# Mutations in a minibinder against nucleoside 2-deoxyribosyltransferase

The target was nucleoside 2-deoxyribosyltransferase from Eubacteriales.

Target sequence: MEKLTVYLAGACREMHDGGKEWRLKAENIFKNISEAKDVTIKVINPTRYFDRDGGNAITNKQVKQFYLSRIRKCDLILVNLEHTNTSIGTAQELQFAVDNHIPIIGFNNYDSYEWLPEDCDVIFTGINEAIDYINDFYLE

Starting binder sequence: GEAQIIADYERGIRETNEAAERYLASFLKDLSATLARVKDLAENGGDPDEYQRNLGKAQIIIKNIEHLPIMAEQKRERKERKFFRRLRELAESQ

Folding the sequences together gives this model.
Amino acid sequence: MEKLTVYLAGACREMHDGGKEWRLKAENIFKNISEAKDVTIKVINPTRYFDRDGGNAITNKQVKQFYLSRIRKCDLILVNLEHTNTSIGTAQELQFAVDNHIPIIGFNNYDSYEWLPEDCDVIFTGINEAIDYINDFYLE
Amino acid sequence: GEAQIIADYERGIRETNEAAERYLASFLKDLSATLARVKDLAENGGDPDEYQRNLGKAQIIIKNIEHLPIMAEQKRERKERKFFRRLRELAESQ
């Protein structure tokens, strides 16, 4: 059984819903692919790990180190470029992925910081097309 | 056995090549349409913002075209590694 680990990068607080809806959609699409192809797809959804409103359990440094450690171990980044123009976190995550030779597949290039599309290996109009590409070239 | 391993490999290579051909055809079609829009806007004094958006779209499509053969080759290489691994495992099981 093949295993693929995908990190879901993109704006969080810059989006009205905290960046949660598209990540949930991505998780569901990958779950359906995983079942249909009998493959293991591990989806790392950063909105699920910590309370982003300043919870009391860990420091900002620990949160950042946790996310970067997850990126280091993933096979690819799926990035939603929408509203990343002011997302310093996304920019740091993509630069870290570039430095660690982790492929970056982008989509929804709207209101993005202009360096972020350049970090992407490929960019699609929407999430379905981006995940289809992953399915066709990163899976059996 | 060996025949099935060969058939699986050949099918995997064929499917990879067919997918790459479909993506390339789609990207080329989109690029042609995008460049036609750029030309029309330039010749008819169109909206400068639309002109720039279409130039940016063309640049993105070109990026995708540039990376497609790299991704197809990487997938073919994974198929090849799996193929030789399966042959080795079969030989070791005899």
């Amino acid at each position: 059984m093949e295993k693929l680990t995908v990190y879901l990068a993109g704006a969080c607080r810059e989006m009205h819903d905290g960046g949660k809806e598209w990540r949930l959609k991505a998780e569901n699409i990958f779950k359906n692919i995983s079942e249909a192809k009998d493959v293991t797809i591990k989806v790392i959804n950063p909105t699920r790990y910590f309370d982003r409103d300043g919870g009391n359990a860990i420091t900002n440094k620990q949160v950042k180190q946790f996310y970067l450690s997850r990126i280091r171990k993933c096979d690819l980044i799926l990035v939603n470029l929408e509203h990343t123009n002011t997302s310093i976190g996304t920019a740091q995550e993509l630069q870290f992925a570039v430095d660690n030779h982790i492929p970056i597949i982008g989509f929804n290039n709207y209101d993005s910081y202009e360096w972020l599309p350049e970090d992407c290996d490929v960019i699609f109009t929407g999430i379905n097309e981006a995940i289809d590409y992953i399915n066709d070239f990163y899976l059996e | 056995g060996e025949a099935q391993i060969i058939a699986d490999y050949e099918r995997g290579i064929r499917e990879t090549n067919e997918a790459a051909e479909r993506y390339l055809a789609s990207f080329l079609k989109d690029l042609s349409a995008t460049l036609a829009r750029v030309k029309d806007l330039a010749e008819n004094g169109g909206d400068p913002d639309e002109y720039q958006r279409n130039l940016g779209k063309a640049q993105i499509i070109i990026k995708n075209i540039e990376h497609l053969p790299i991704m197809a080759e990487q997938k073919r290489e994974r198929k090849e590694r799996k193929f030789f691994r399966r042959l080795r495992e079969l030989a070791e099981s005899q």

Every structure and outcome here came from prediction, and no affinity was measured.

## K63L

K63L, in the binder's second helix, underperformed in silico against the starting design, which remained the reference (the best design so far). K63 had packed against target D121 and hydrogen bonded to the backbone of target C120. Leucine kept the packing and also reached target I123, but its side chain had no hydrogen bond donor. A salt bridge from binder K82 to target E140 disappeared too. The added nonpolar contact apparently did not repay the polar losses.

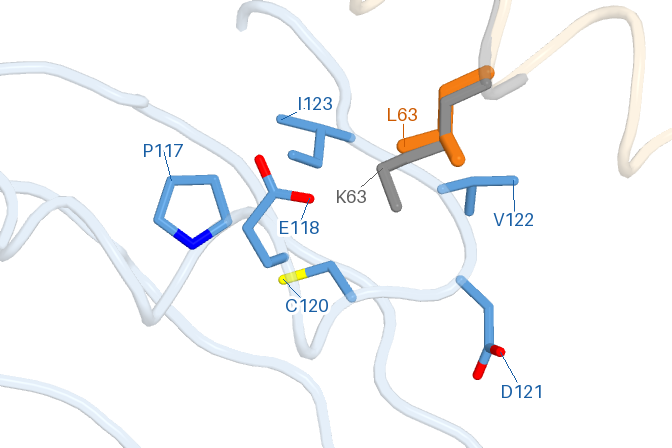
K63L beside target C120, D121 and I123, with the old side chain in gray, the new one in orange and target residues in blue. Dashes in these pictures mark polar contacts in a single prediction; the text follows the consensus of the predictions, so the two can differ.

## F27W

In the first helix, F27W was predicted to be harmless but no improvement, so the reference kept phenylalanine. Both side chains rested against F124, on a strand of the target. The larger indole ring found no additional partner, suggesting that a phenyl ring already supplied what this aromatic contact needed.

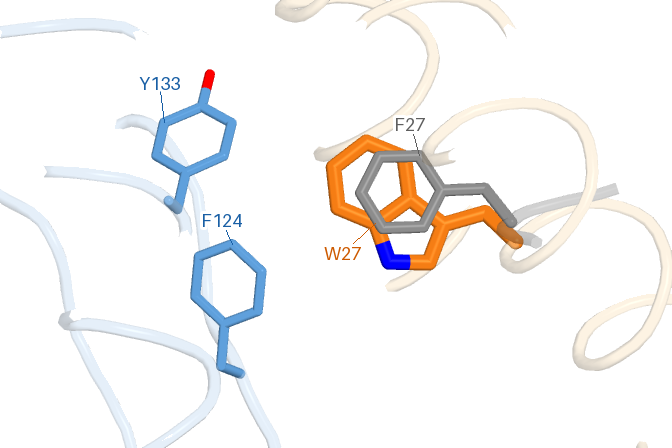
F27W with target F124 and Y133.

## N64Q

The N64Q mutant was level with the reference by the score and was not carried forward. From the second helix, N64 packed against target V122 and hydrogen bonded to the backbone of target I123. Glutamine, carrying the same amide on a longer arm, did both.

Nearby contacts shifted. Among the changes, binder I60 reached target P117 and E118, while binder K63 lost its bond to target C120. The gains and losses seemed to balance.

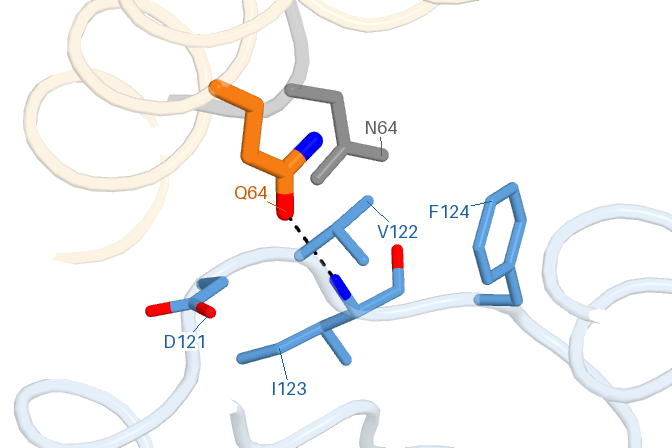
N64Q alongside target D121, V122, I123 and F124.

## N64V

N64V was computed to be strongly unfavorable, and asparagine stayed. Valine still touched target V122 but could not hydrogen bond to the I123 backbone. Elsewhere, binder K63 traded its bond to target C120 for a salt bridge with E118, and binder K82 lost its bridge to target E140. Covering a strand's polar backbone without offering it a partner is generally costly, which probably contributed here.

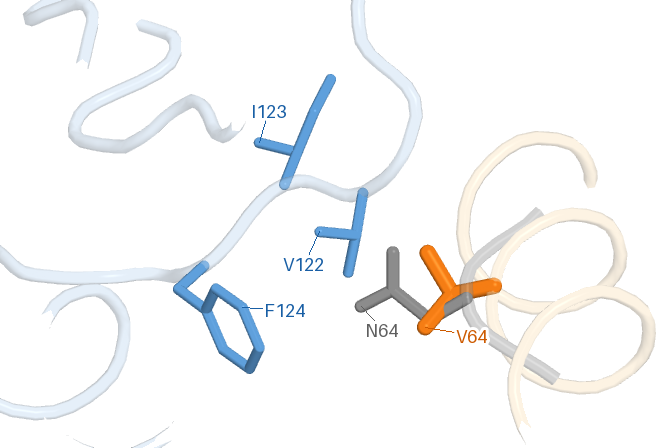
N64V next to target V122, I123 and F124.

## H67R

H67R, about a turn farther along the second helix, was predicted to destabilize the complex substantially and was dropped. Histidine had lain against target D121 and V122. Arginine kept the D121 contact and added a salt bridge to it, but left V122. An ion pair has to pay for stripping water from both charges, so the bridge may have been worth less than the packing it replaced.

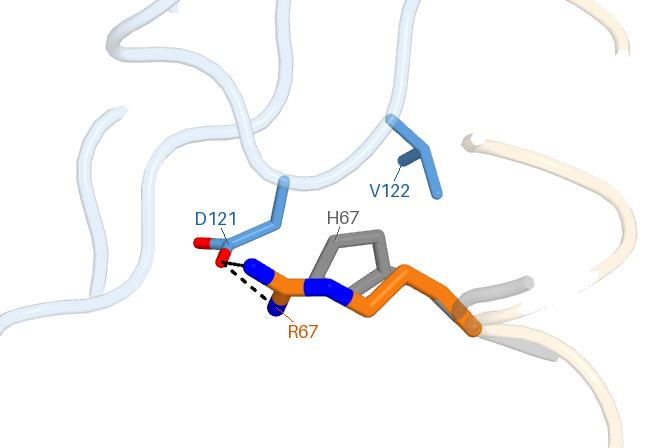
H67R with target D121 and V122.

## N64S

By the score, N64S was inferior, leaving the reference unchanged. Serine maintained contact with target V122, but its short side chain did not reproduce asparagine's hydrogen bond to the I123 backbone. Binder F27 gained contact with target V122, and binder M71 lost contact with target Y133. Set beside glutamine, this suggested that position 64 needed sufficient reach as well as polarity.

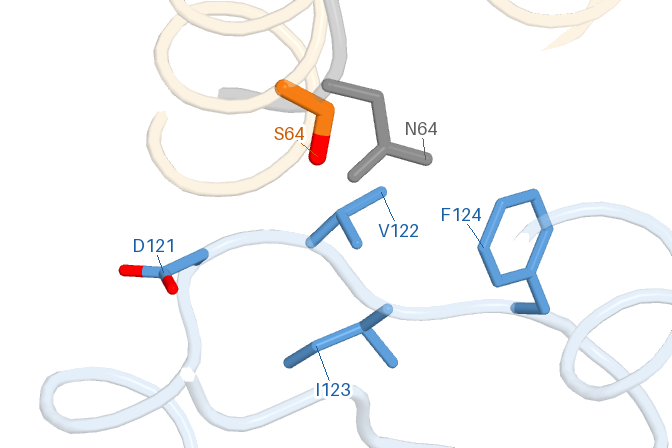
N64S near the target segment from D121 to F124.

## M71W

The second-helix mutation M71W underperformed badly in silico and was not kept. Methionine had sat against an aromatic cluster formed by target Y133, F137 and Y138. The mutant could not be placed reliably on the target, so its contacts were unknown. One plausible explanation was that a rigid, bulky indole did not fit where a flexible methionine had.

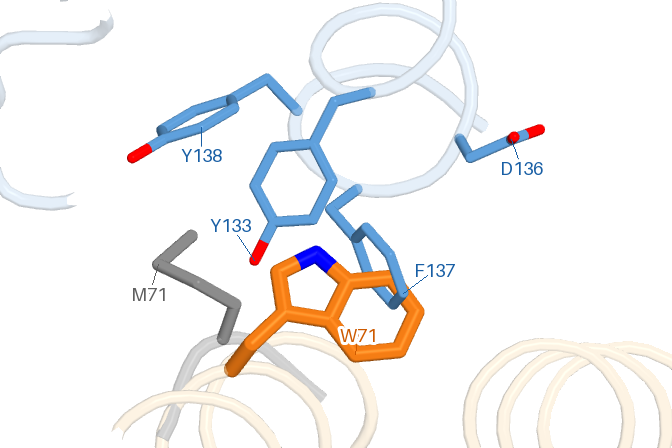
M71W laid onto the reference pose, with target Y133, D136, F137 and Y138.

## I60V

I60V was computed to be neutral, and the reference retained isoleucine. Either side chain packed from the second helix against target I123, so the extra carbon appeared dispensable. The salt bridge between binder K82 and target E140 vanished without an evident penalty, which made its loss a weak explanation for the K63L and N64V results.

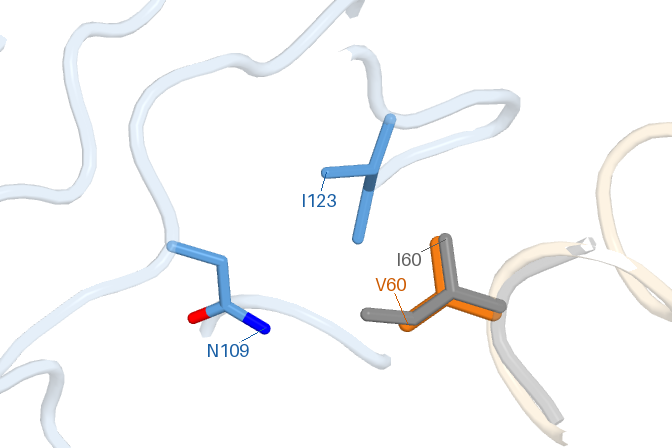
I60V beside target N109 and I123.

## F83L

Late in the second helix, F83L made no appreciable difference in silico and was left out. Neither phenylalanine nor leucine made a lasting contact with the target, consistent with a tolerated exchange of hydrophobic residues outside the interface.

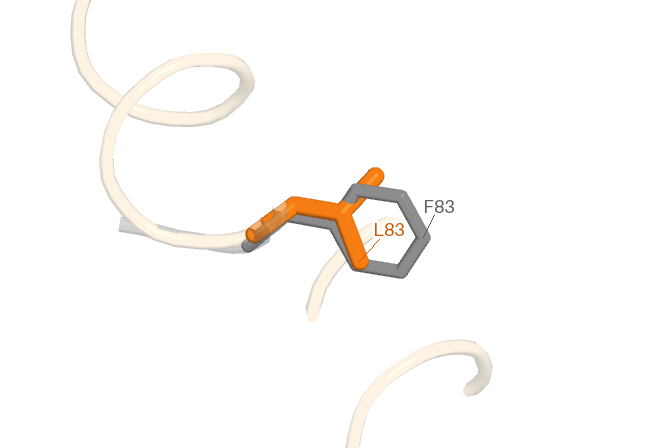
F83L, with no target residue near enough to be drawn.

## K79L

K79L was predicted to be helpful, and this mutant became the new reference. K79, on the second helix, had formed a salt bridge with E140, the target's last residue. Leucine packed against that glutamate instead. Binder K82 kept its own bridge to E140 and now packed against it too, while binder M71 lost contact with target F137.

With K82 already pairing with the charge, another lysine may have added little. Leucine, which suits helices well, could offer a nonpolar surface to the glutamate's carbon atoms.

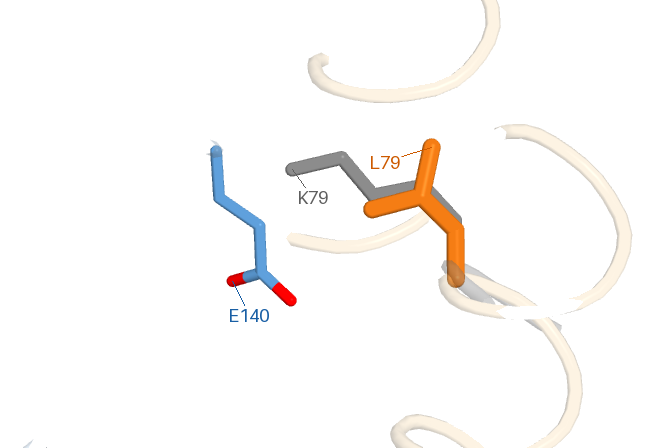
K79L with target E140.

## M71V

Added to K79L, M71V was computed to be strongly favorable, making M71V+K79L the reference. In the previous reference, methionine had touched target Y133 and Y138. Valine, although smaller, contacted both and F137 as well. Binder H67 also gained packing against target V122 and a hydrogen bond to Y133. A compact side chain probably let this part of the helix settle more snugly against the aromatic cluster, benefiting its neighbor too.

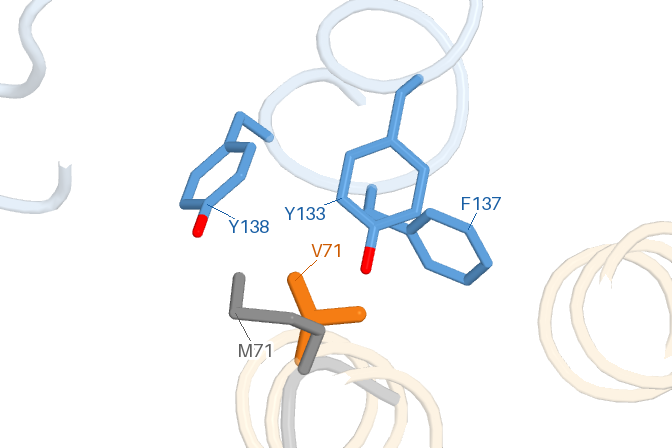
M71V among target Y133, F137 and Y138.

## R22E

The charge reversal R22E, in the first helix, was about equal to the new reference by the score and was not adopted. Arginine had only grazed target D136, and glutamate made no persistent contact. The position seemed too peripheral for its charge to matter much.

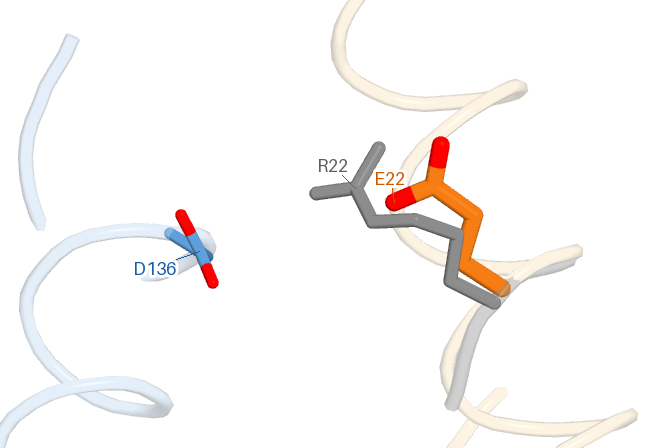
R22E near target D136.

## Y23E

At the next position, Y23E was predicted to be harmful, so tyrosine stayed. Y23 had packed against target Y133, D136 and F137, and had hydrogen bonded to D136 and to the backbone of D132 and Y133. Glutamate gave up this network and put a negative charge close to the acidic D136.

Binder A19 and R22 picked up contacts with D136, but binder H67 lost its bond to target Y133, and binder L79 came away from target E140. Lost aromatic packing and charge repulsion were both likely causes, and this mutant could not separate them.

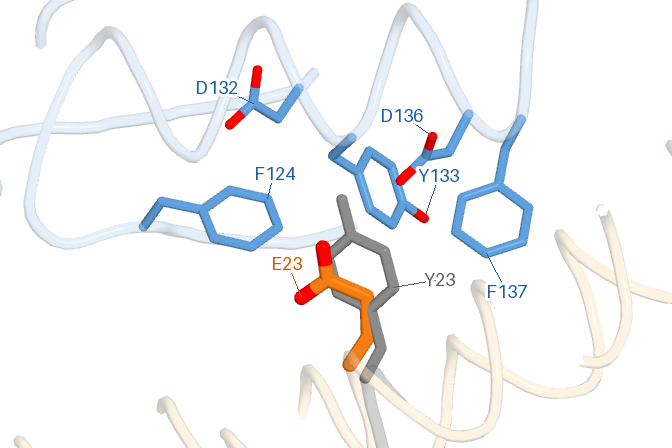
Y23E with target D132, Y133, D136 and F137.

## N64I

N64I was far inferior by the score and was discarded. No dependable binding pose emerged, so nothing could be said about what replaced asparagine's contacts with target V122 and I123. Like valine, isoleucine is nonpolar and branched close to the backbone. Across the series, the amides fared best, serine was worse, and the branched hydrophobic residues took the largest penalties. That pattern pointed to a need for the backbone hydrogen bond, perhaps with an added cost for awkward shape.

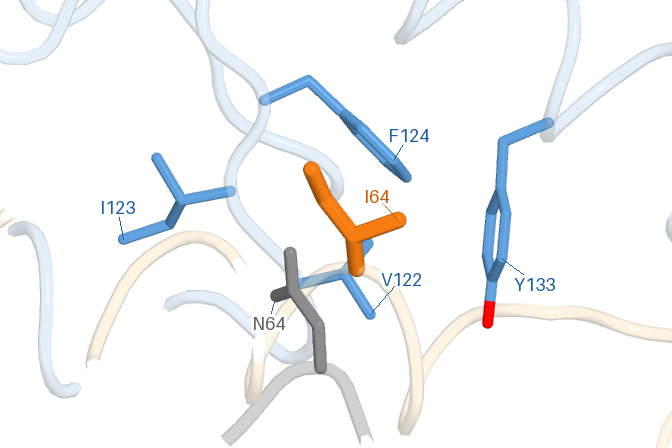
N64I laid onto the reference pose, with target V122, I123, F124 and Y133.

## A20F

A20F, in the first helix, performed much like the reference in silico and did not replace it. Alanine had packed against target F137, whereas the much larger phenylalanine only brushed it. Binder R22 gained a salt bridge to target D136, and binder H67 lost its bond to target Y133. The extra bulk evidently did not become useful packing.

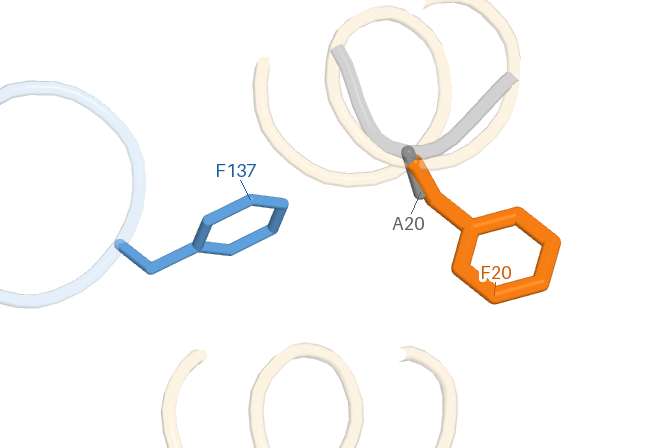
A20F beside target F137.

## V71L

V71L was predicted to destabilize the complex markedly, and valine was retained. Leucine touched the same target residues, Y133, F137 and Y138, and binder L68 even gained contact with Y133, so the contacts did not explain the drop. Since methionine also trailed valine, and tryptophan trailed methionine, the likeliest reading was that the site preferred a short side chain.

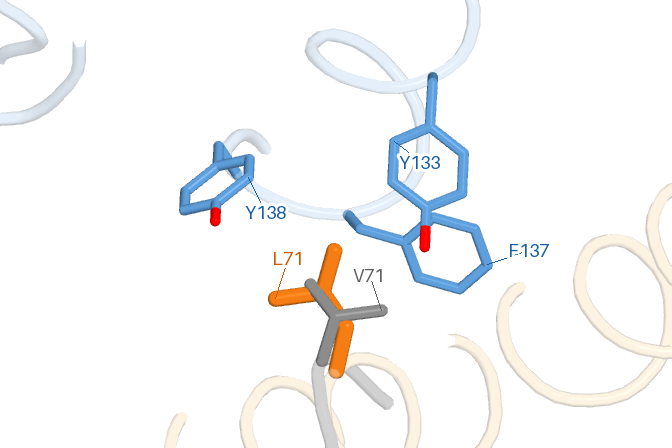
V71L among target Y133, F137 and Y138.

## H67M

H67M was computed to be neither favorable nor unfavorable, and histidine stayed. Methionine preserved the packing against target D121 and V122 but lacked the hydrogen bond to Y133. Meanwhile, binder R22 formed a salt bridge with target D136, and binder Y23 reached target F124. Although H67R was tested on an earlier reference, the contrast suggested that an uncharged side chain covering V122 mattered more than a particular polar bond.

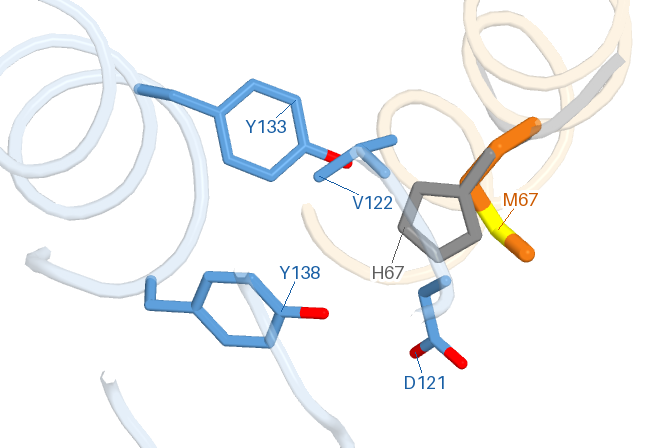
H67M with target D121, V122, Y133 and Y138.

## Y23W

The Y23W mutation was predicted to be harmless, with no gain to carry forward. Tryptophan kept tyrosine's packing against target Y133 and F137 and its hydrogen bond to D136. It lost the backbone bonds but spread onto target F124, E129 and D132, while binder A19 and L68 added contacts of their own. Broader packing may have offset the missing bonds, an option glutamate had lacked.

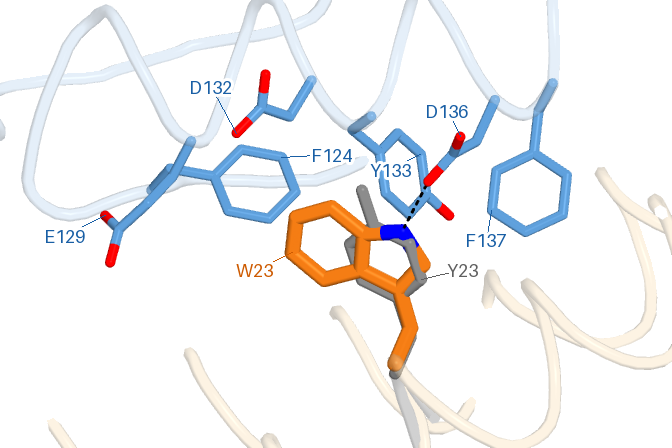
Y23W with target F124, E129, D132, Y133, D136 and F137.

## R78V

On the second helix, R78V came out roughly even by the score, and the reference stood. Arginine had hydrogen bonded to the backbone of target F137, while valine had no consistent partner. Binder Y23 gained contact with target F124, but binder K63 lost its packing against target D121 and binder H67 its bond to target Y133. The arginine's bond apparently contributed little, perhaps because fixing a long, flexible side chain carries its own cost.

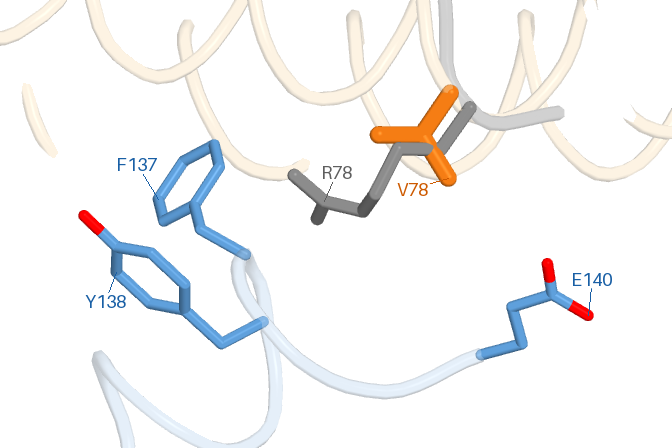
R78V near target F137, Y138 and E140.

## M71V+K79L and the target's preferences

The best design overall was M71V+K79L, which far outperformed the start in silico and had a confidently predicted interface.

Final binder sequence: GEAQIIADYERGIRETNEAAERYLASFLKDLSATLARVKDLAENGGDPDEYQRNLGKAQIIIKNIEHLPIVAEQKRERLERKFFRRLRELAESQ

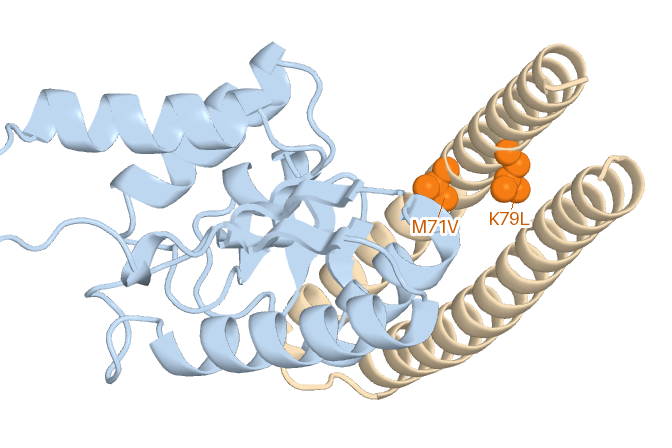
The whole final complex, with the target in pale blue, the binder in pale orange and the M71V+K79L side chains as orange spheres.

At the target's aromatic cluster of Y133, F137 and Y138, the predictions favored a compact valine at binder position 71, together with a large aromatic residue capable of hydrogen bonding, tyrosine or tryptophan, at 23. Along target residues C120 to F124, they favored binder side chains that bonded to the backbone: lysine at 63 and an amide at 64. Histidine or methionine at binder position 67 covered target V122, while position 27 accepted either aromatic tested and position 60 either isoleucine or valine. Beside target E140, leucine was preferred at binder position 79, with K82 supplying the charge.

The binder changes to avoid, according to the predictions, were longer or bulkier side chains at 71, loss of the amide at 64, leucine at 63, arginine at 67 and glutamate at 23. Overall, they favored close fit and satisfied backbone groups along the target strand over extra bulk or extra salt bridges.